Engineer: What is the starting design, and how does it sit? It is an antibody Fv against a virion protein.

Target: MVELGYFSKTWVVDVTAASDVFANPGNGQTFMLRADRKIHIARSVDNNAEATTGDCLLLADEPASFAMEVGGSIAFILADGETDGKIFITQVN

Starting design: VH: EVQLVESGGGLVQPGGSLRLSCAASGFDVKFKPMHWVRQAPGKGLEWVAYIYVNANQIYYADSVKGRFTISADTSKNTAYLQMNSLRAEDTAVYYCARLPSKIDEVGEDPGYWGQGTLVTVSS VL: DIQMTQSPSSLSASVGDRVTITCRASQSISSLLAWYQQKPGKAPKLLIYSASTLQSGVPSRFSGSRSGTDFTLTISSLQPEDFATYYCQQYYTKRVTFGQGTKVEIK

In silico complex, binder last:
Amino acid sequence: MVELGYFSKTWVVDVTAASDVFANPGNGQTFMLRADRKIHIARSVDNNAEATTGDCLLLADEPASFAMEVGGSIAFILADGETDGKIFITQVN
Amino acid sequence: EVQLVESGGGLVQPGGSLRLSCAASGFDVKFKPMHWVRQAPGKGLEWVAYIYVNANQIYYADSVKGRFTISADTSKNTAYLQMNSLRAEDTAVYYCARLPSKIDEVGEDPGYWGQGTLVTVSS
Amino acid sequence: DIQMTQSPSSLSASVGDRVTITCRASQSISSLLAWYQQKPGKAPKLLIYSASTLQSGVPSRFSGSRSGTDFTLTISSLQPEDFATYYCQQYYTKRVTFGQGTKVEIK
Repeated sequence: MVELGYFSKTWVVDVTAASDVFANPGNGQTFMLRADRKIHIARSVDNNAEATTGDCLLLADEPASFAMEVGGSIAFILADGETDGKIFITQVN
Repeated sequence: EVQLVESGGGLVQPGGSLRLSCAASGFDVKFKPMHWVRQAPGKGLEWVAYIYVNANQIYYADSVKGRFTISADTSKNTAYLQMNSLRAEDTAVYYCARLPSKIDEVGEDPGYWGQGTLVTVSS
Repeated sequence: DIQMTQSPSSLSASVGDRVTITCRASQSISSLLAWYQQKPGKAPKLLIYSASTLQSGVPSRFSGSRSGTDFTLTISSLQPEDFATYYCQQYYTKRVTFGQGTKVEIK
């Protein structure tokens, strides 16, 4: 049985050609993500995640859900040929 | 309300050490990048150091690298700048600040500064 | 490191004047630029971030814009409390850098 949560907090992330991380901001476990550019993402169980253009590709404006462990992170980087853009990350409770 | 309060400035001889503290309230220093920025008398703003505890990120300006150490105690909600091997050119007002970053929480204003603490390095 | 070249270094203006300050980045920084106001003996105060977004409580006479690597702070009608030094600051990198400042003085 799946109970729909509600959105509690949202972060706006500036995504560039340099990899950066969104580290779990507390005890949140499920997040929704949408980017306005094609991006690559990678997960880690710690705060040392780094994304490369060989990692999972997410298409622009397609929402994705992901789980994150306490102390974990997700890294992101623009796909080749993209201009700087934004990622919207929302914690789902 | 977000507040940053620096302390620990003072007069020190060249080669000496000081530790600056930045007590934060109204937010958790673990989850926000924190900066130290200094301003020599009559001069502009110069970035010194960056810490983002939650992402295990620390960076220093080349002018202070190897001499200064930024740290934070999340249980006290306080950031620190340990300054060793001080030189006359380190004389400045030191500010701690929460500056705009690439990762911002929606609904929060991103820019806050403490009042500054004066460090004077002279013989 | 990214250099921020700010101009002019100083200007004189009267109350009611339109004032324009520019800042050029040495490389693309997207829109990741902030503007600060600093009065003597006080900490800097954030006016604008993301090139054009006003911090809460900042008067609407302040505005920011971007054209490529050129950024502009505009004060549409200068007020007595606006005489101060203004700094731009990039945050595209974690090693943030500031412009050298623009002092706005009473004519």

Analyst: All structures and outcomes here are computed predictions, and none is an experimental measurement. Numbering runs sequentially along each chain. CDR-H3 lies along a target strand, with VH Lys102, Asp104 and Val106 pairing backbone to backbone with target Asp14, Val12 and Thr10. The other VH loops reach target Asn24, Pro25 and Asn47, while VL meets target Asp14, Thr16, Asp20 and Asp84.

Engineer: With that as the reference, what do VH D104P and VL L32G do together?

Analyst: Predicted binding is weaker, with no reliable pose. VH Asp104 paired with the backbone of target Val12, and VL Leu32 rested against target Asp14. Proline lacks an amide hydrogen and glycine a side chain, so either could be responsible.

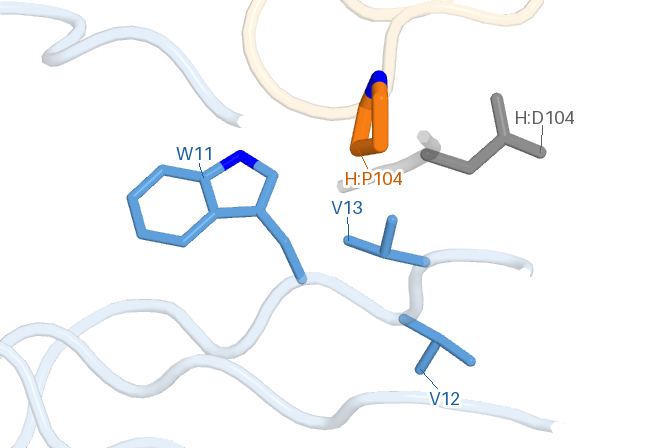
VH D104P near target Trp11, Val12 and Val13, with the old side chain gray, the new one orange and target residues blue. Throughout, dashed lines are the polar contacts of just the one model drawn; the text goes by what most predictions agree on, which may be fewer bonds.

Engineer: What about VH N54Y with VH A55G?

Analyst: This mutant underperforms in silico and cannot be placed confidently. VH Asn54 hydrogen-bonded to target Asn24 and Asn47, while VH Ala55 grazed target Val21, Ala23 and Asn47. A bulky ring or a looser loop might disturb those bonds.

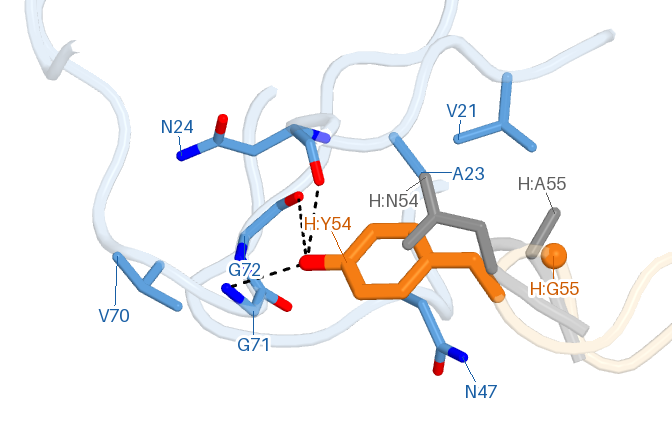
VH N54Y and A55G near target Val21, Ala23, Asn24 and Asn47.

Engineer: And VH A55L alone?

Analyst: Predicted binding is reduced. Leucine is much larger than the lightly touching alanine and may not fit this version of the loop, though the pose is too uncertain to tell.

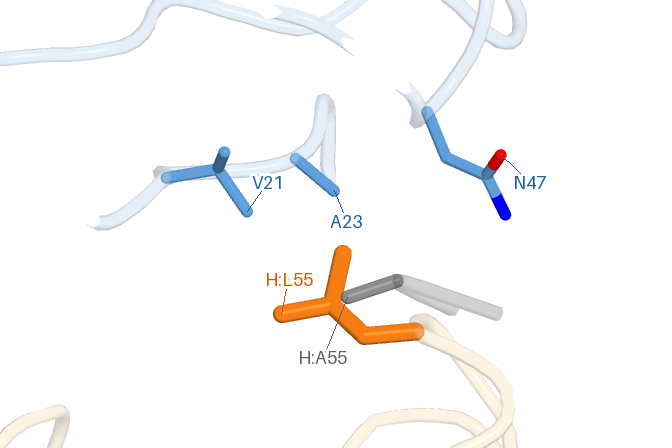
VH A55L beside target Val21, Ala23 and Asn47.

Engineer: How does VL S30R fare?

Analyst: It underperforms in silico. The serine sat against target Asp84. Arginine could in principle pair with that acid, but no dependable pose emerges, perhaps because the spot suits a small residue.

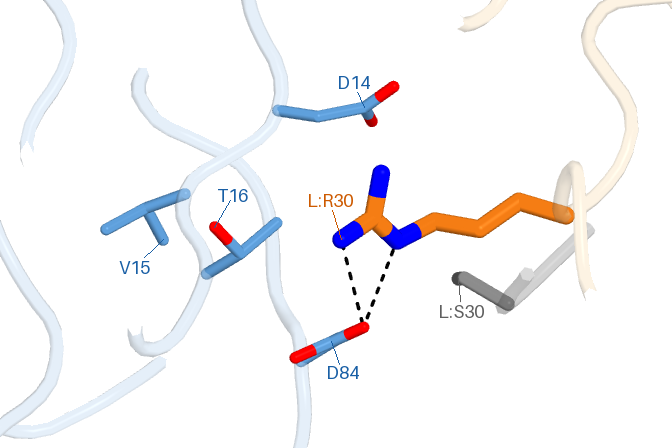
VL S30R near target Asp14, Thr16 and Asp84.

Engineer: What happens with VH I103A?

Analyst: Predicted binding is weaker, and the placement becomes uncertain. Isoleucine nestled against target Trp11, Val13 and Phe22, a hydrophobic patch that alanine is probably too short to cover.

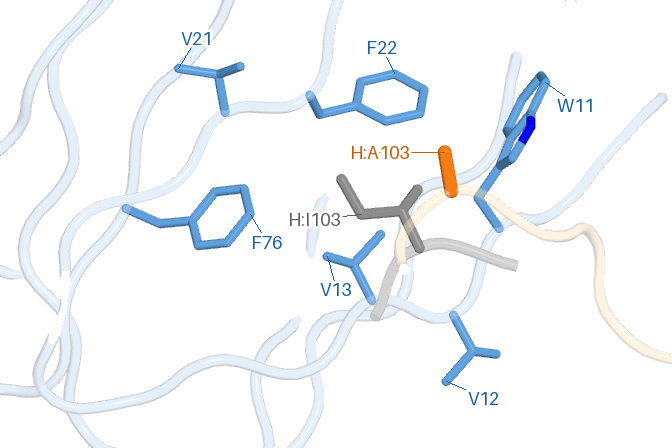
VH I103A with target Trp11, Val13 and Phe22.

Engineer: And VH F31L?

Analyst: Predicted binding is stronger, so this becomes the reference. Leucine leans on target Pro25 as phenylalanine did. Hydrogen bonds appear elsewhere, from VH Gln57 to target Asp20 and from VL Tyr92 to target Asp84, suggesting that the smaller side chain lets the Fv settle differently.

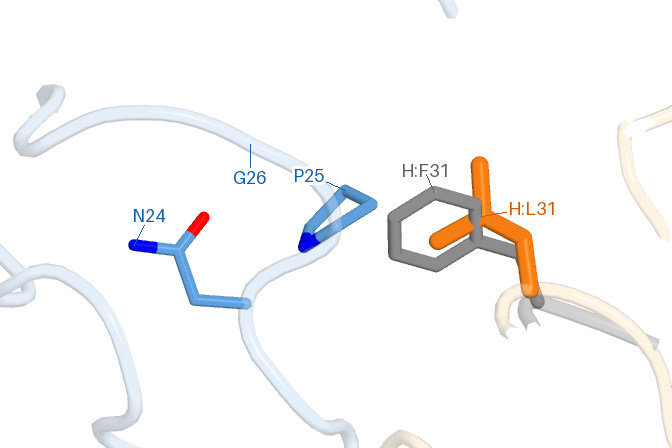
VH F31L beside target Asn24, Pro25 and Gly26.

Engineer: What does VH D104L do?

Analyst: It outperforms the reference in silico and is carried forward. The backbone bond to target Val12 stays, while the bond from VH Gln57 to target Asp20 goes. The contacts don't explain the gain, though leucine generally suits strand geometry better than aspartate and removes a charge facing an acidic target.

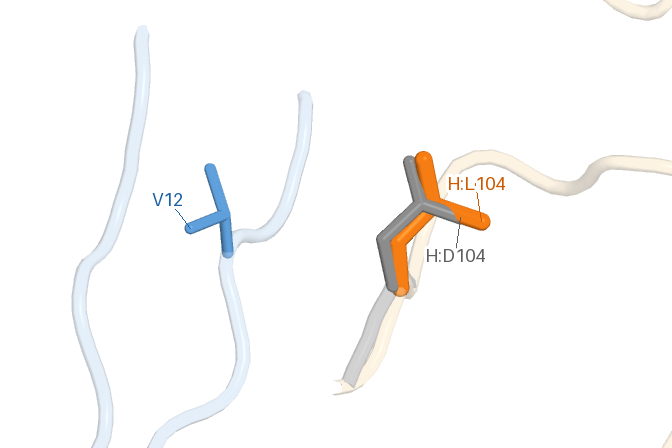
VH D104L beside target Val12.

Engineer: How about VH I103Y?

Analyst: Predicted binding is much weaker, with no trustworthy pose. The patch of target Trp11, Val13 and Phe22 accommodated isoleucine but may lack room for a rigid ring with a polar tip.

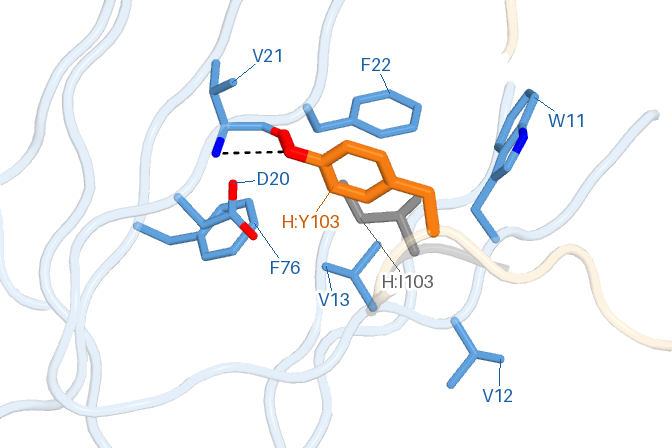
VH I103Y with target Trp11, Val13, Phe22 and Phe76.

Engineer: And VL L32T?

Analyst: Predicted binding is improved, and the substitution joins the reference. Both residues lie against target Asp14. A smaller, polar side chain plausibly makes a better neighbour for a carboxylate, although no new hydrogen bond appears.

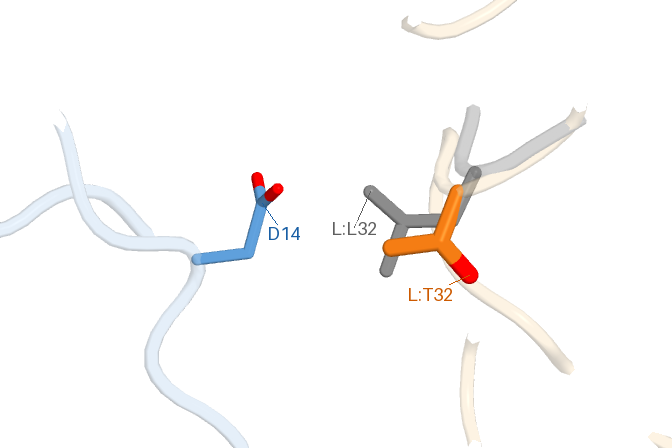
VL L32T beside target Asp14.

Engineer: What comes of VH K102E?

Analyst: Predicted binding is sharply reduced, and the model finds no convincing pose. In the reference, lysine pairs with the backbone of target Asp14, rests against that residue and hydrogen-bonds to target Thr16. Glutamate is probably repelled by target Asp14 and Asp20.

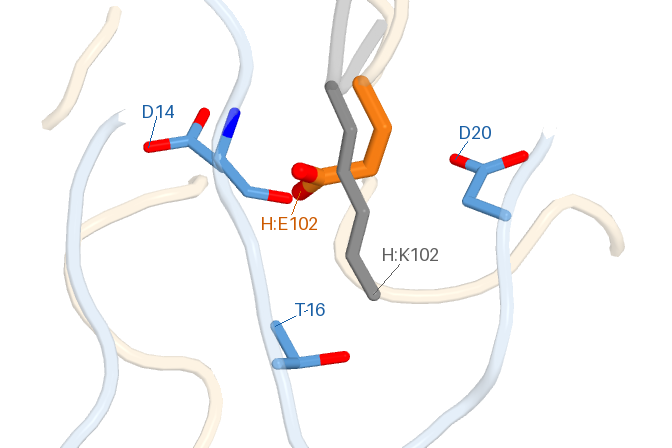
VH K102E laid onto the earlier design's pose, with target Asp14, Thr16 and Asp20.

Engineer: And VH K102R?

Analyst: The mutant underperforms in silico. Arginine keeps lysine's contacts, adds packing against target Thr16 and forms a salt bridge with target Asp20. Those extra contacts leave the decline unexplained.

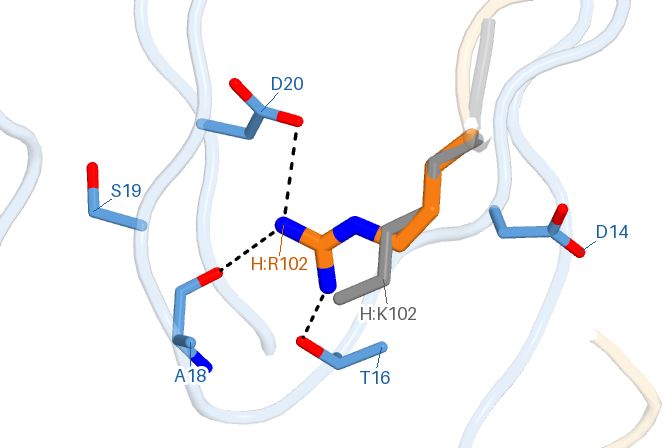
VH K102R with target Asp14, Thr16 and Asp20.

Engineer: What about VH N54Q together with VH A55L?

Analyst: Predicted binding is stronger, and both enter the reference. VH Gln54 keeps the hydrogen bonds to target Asn24 and Asn47 and now presses on target Ala23. VH Leu55 fits against target Val21, Ala23 and Asn47, which alanine only brushed, while VH Leu31 loses its packing with target Pro25. A55L alone was unfavorable earlier, so it may depend on the glutamine or on the intervening substitutions. Neither can be credited separately.

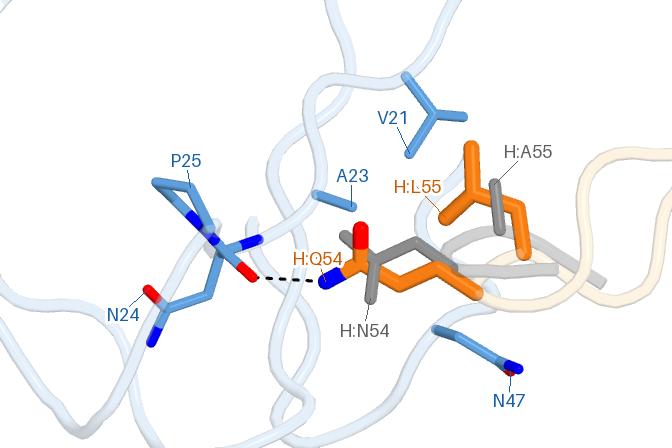
VH N54Q and A55L with target Val21, Ala23, Asn24 and Asn47.

Engineer: How does VH K102R behave in this background?

Analyst: Predicted binding is essentially unchanged, so lysine stays. Arginine again preserves the bonds to target Asp14 and Thr16 and bridges to target Asp20, with no net benefit.

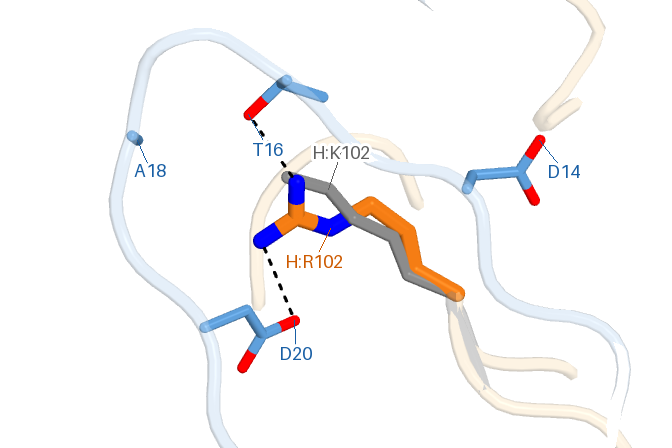
VH K102R near target Asp14, Thr16, Ala18 and Asp20.

Engineer: And VH E105D?

Analyst: It underperforms by a wide margin in silico. The salt bridge to target Lys9 survives, but glutamate's packing on target Trp11 is lost, even as VH Val106 gains contact with target Trp11 and Val12. Glutamate's extra methylene seems to let it reach the lysine while lying against the indole ring.

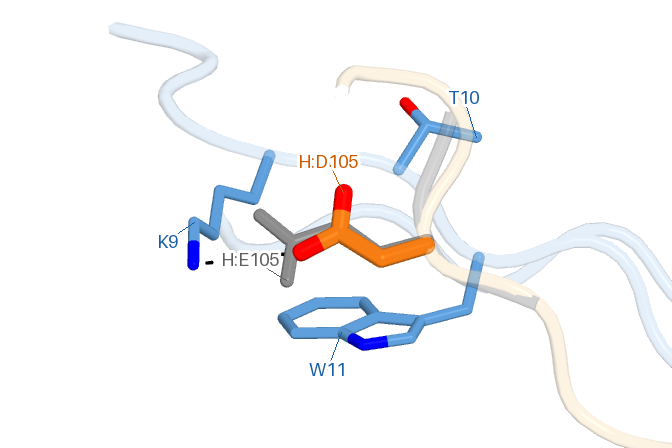
VH E105D with target Lys9, Thr10 and Trp11.

Engineer: What does VL Y92F do?

Analyst: Predicted binding is reduced. The ring still rests on target Thr16, but without the hydroxyl there is no hydrogen bond to target Asp84, which likely accounts for the loss.

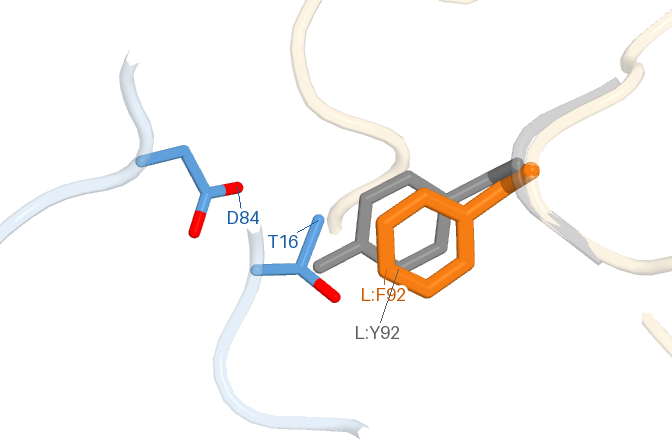
VL Y92F with target Thr16 and Asp84.

Engineer: How about VH I103S?

Analyst: Predicted binding is far weaker. Small, polar serine only skims target Trp11, Val12, Val13 and Phe22, presumably leaving unfilled the hydrophobic space that isoleucine occupied.

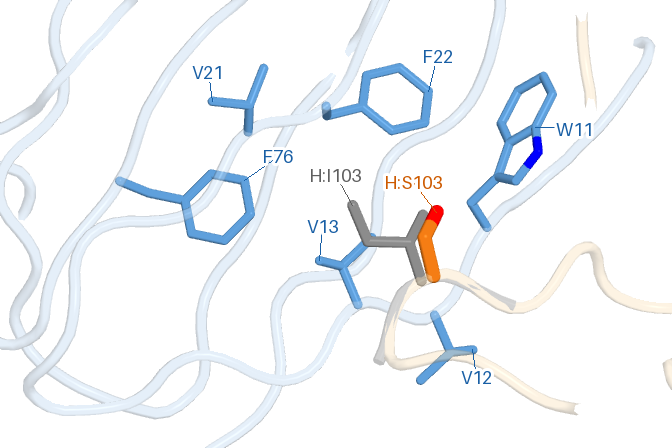
VH I103S with target Trp11, Val12, Val13 and Phe22.

Engineer: And VH K102F?

Analyst: This mutant underperforms heavily in silico. The backbone bond to target Asp14 holds, but the ring lies against target Val13 and Asp20, giving up lysine's packing on Asp14 and its hydrogen bond to Thr16. Losing the positive charge between two acids probably adds to the cost.

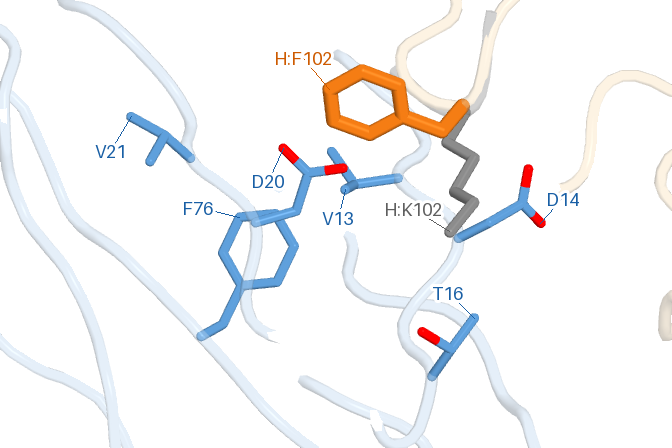
VH K102F with target Val13, Asp14, Thr16 and Asp20.

Engineer: What about VH Y52F with VH I103P?

Analyst: Predicted binding is greatly reduced, and no pose is credible. VH Tyr52 only grazed target Ala23, whereas VH Ile103 covered target Trp11, Val13 and Phe22. Proline in the paired strand is the likelier cause, but the two substitutions aren't separated.

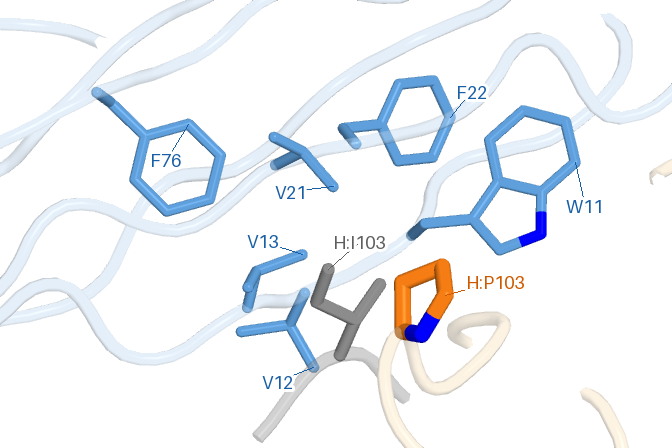
VH I103P with target Trp11, Val13 and Phe22.

Engineer: Which design comes out best overall?

Analyst: The one carrying VH F31L, N54Q, A55L and D104L, plus VL L32T. Its predicted binding is far stronger than that of the start, and its interface is modelled with confidence.

Final design: VH: EVQLVESGGGLVQPGGSLRLSCAASGFDVKLKPMHWVRQAPGKGLEWVAYIYVQLNQIYYADSVKGRFTISADTSKNTAYLQMNSLRAEDTAVYYCARLPSKILEVGEDPGYWGQGTLVTVSS VL: DIQMTQSPSSLSASVGDRVTITCRASQSISSTLAWYQQKPGKAPKLLIYSASTLQSGVPSRFSGSRSGTDFTLTISSLQPEDFATYYCQQYYTKRVTFGQGTKVEIK

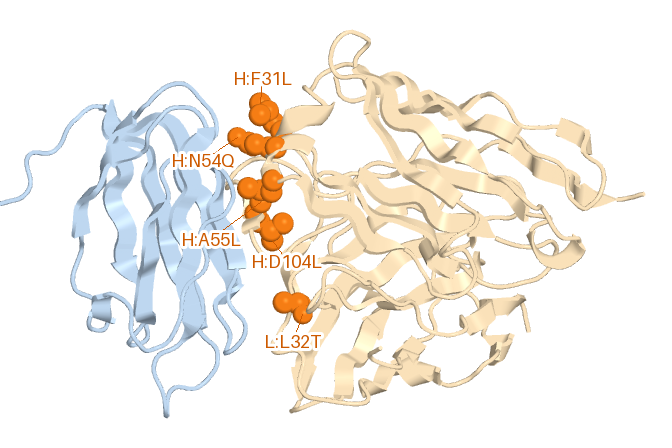
The whole final complex, with the target pale blue, the binder pale orange and side chains that differ from the start as orange spheres.

Engineer: So what does this target want from a binder?

Analyst: The predictions favor a CDR-H3 that pairs its backbone with target Thr10, Val12 and Asp14. Along it, VH position 102 needs a positive side chain near target Asp14 and Asp20, with lysine at least as good as arginine. VH 103 wants isoleucine's medium-sized hydrophobic shape against target Trp11, Val13 and Phe22. VH 104 prefers leucine to aspartate, and VH 105 needs glutamate's length to engage both target Lys9 and Trp11.

Around that core, they favor leucine at VH 31 and the combination of VH Gln54 and Leu55 over target Val21, Ala23 and Asn47. In VL, they favor small polar residues at 30 and 32, beside target Asp84 and Asp14, and Tyr92 with its hydroxyl reaching target Asp84. VL Lys94 keeps a salt bridge to target Asp20, though it is never varied.

They disfavor an acid or aromatic ring at VH 102, small residues or tyrosine at VH 103, a shortened acid at VH 105, arginine at VL 30 and probably proline within the paired strand.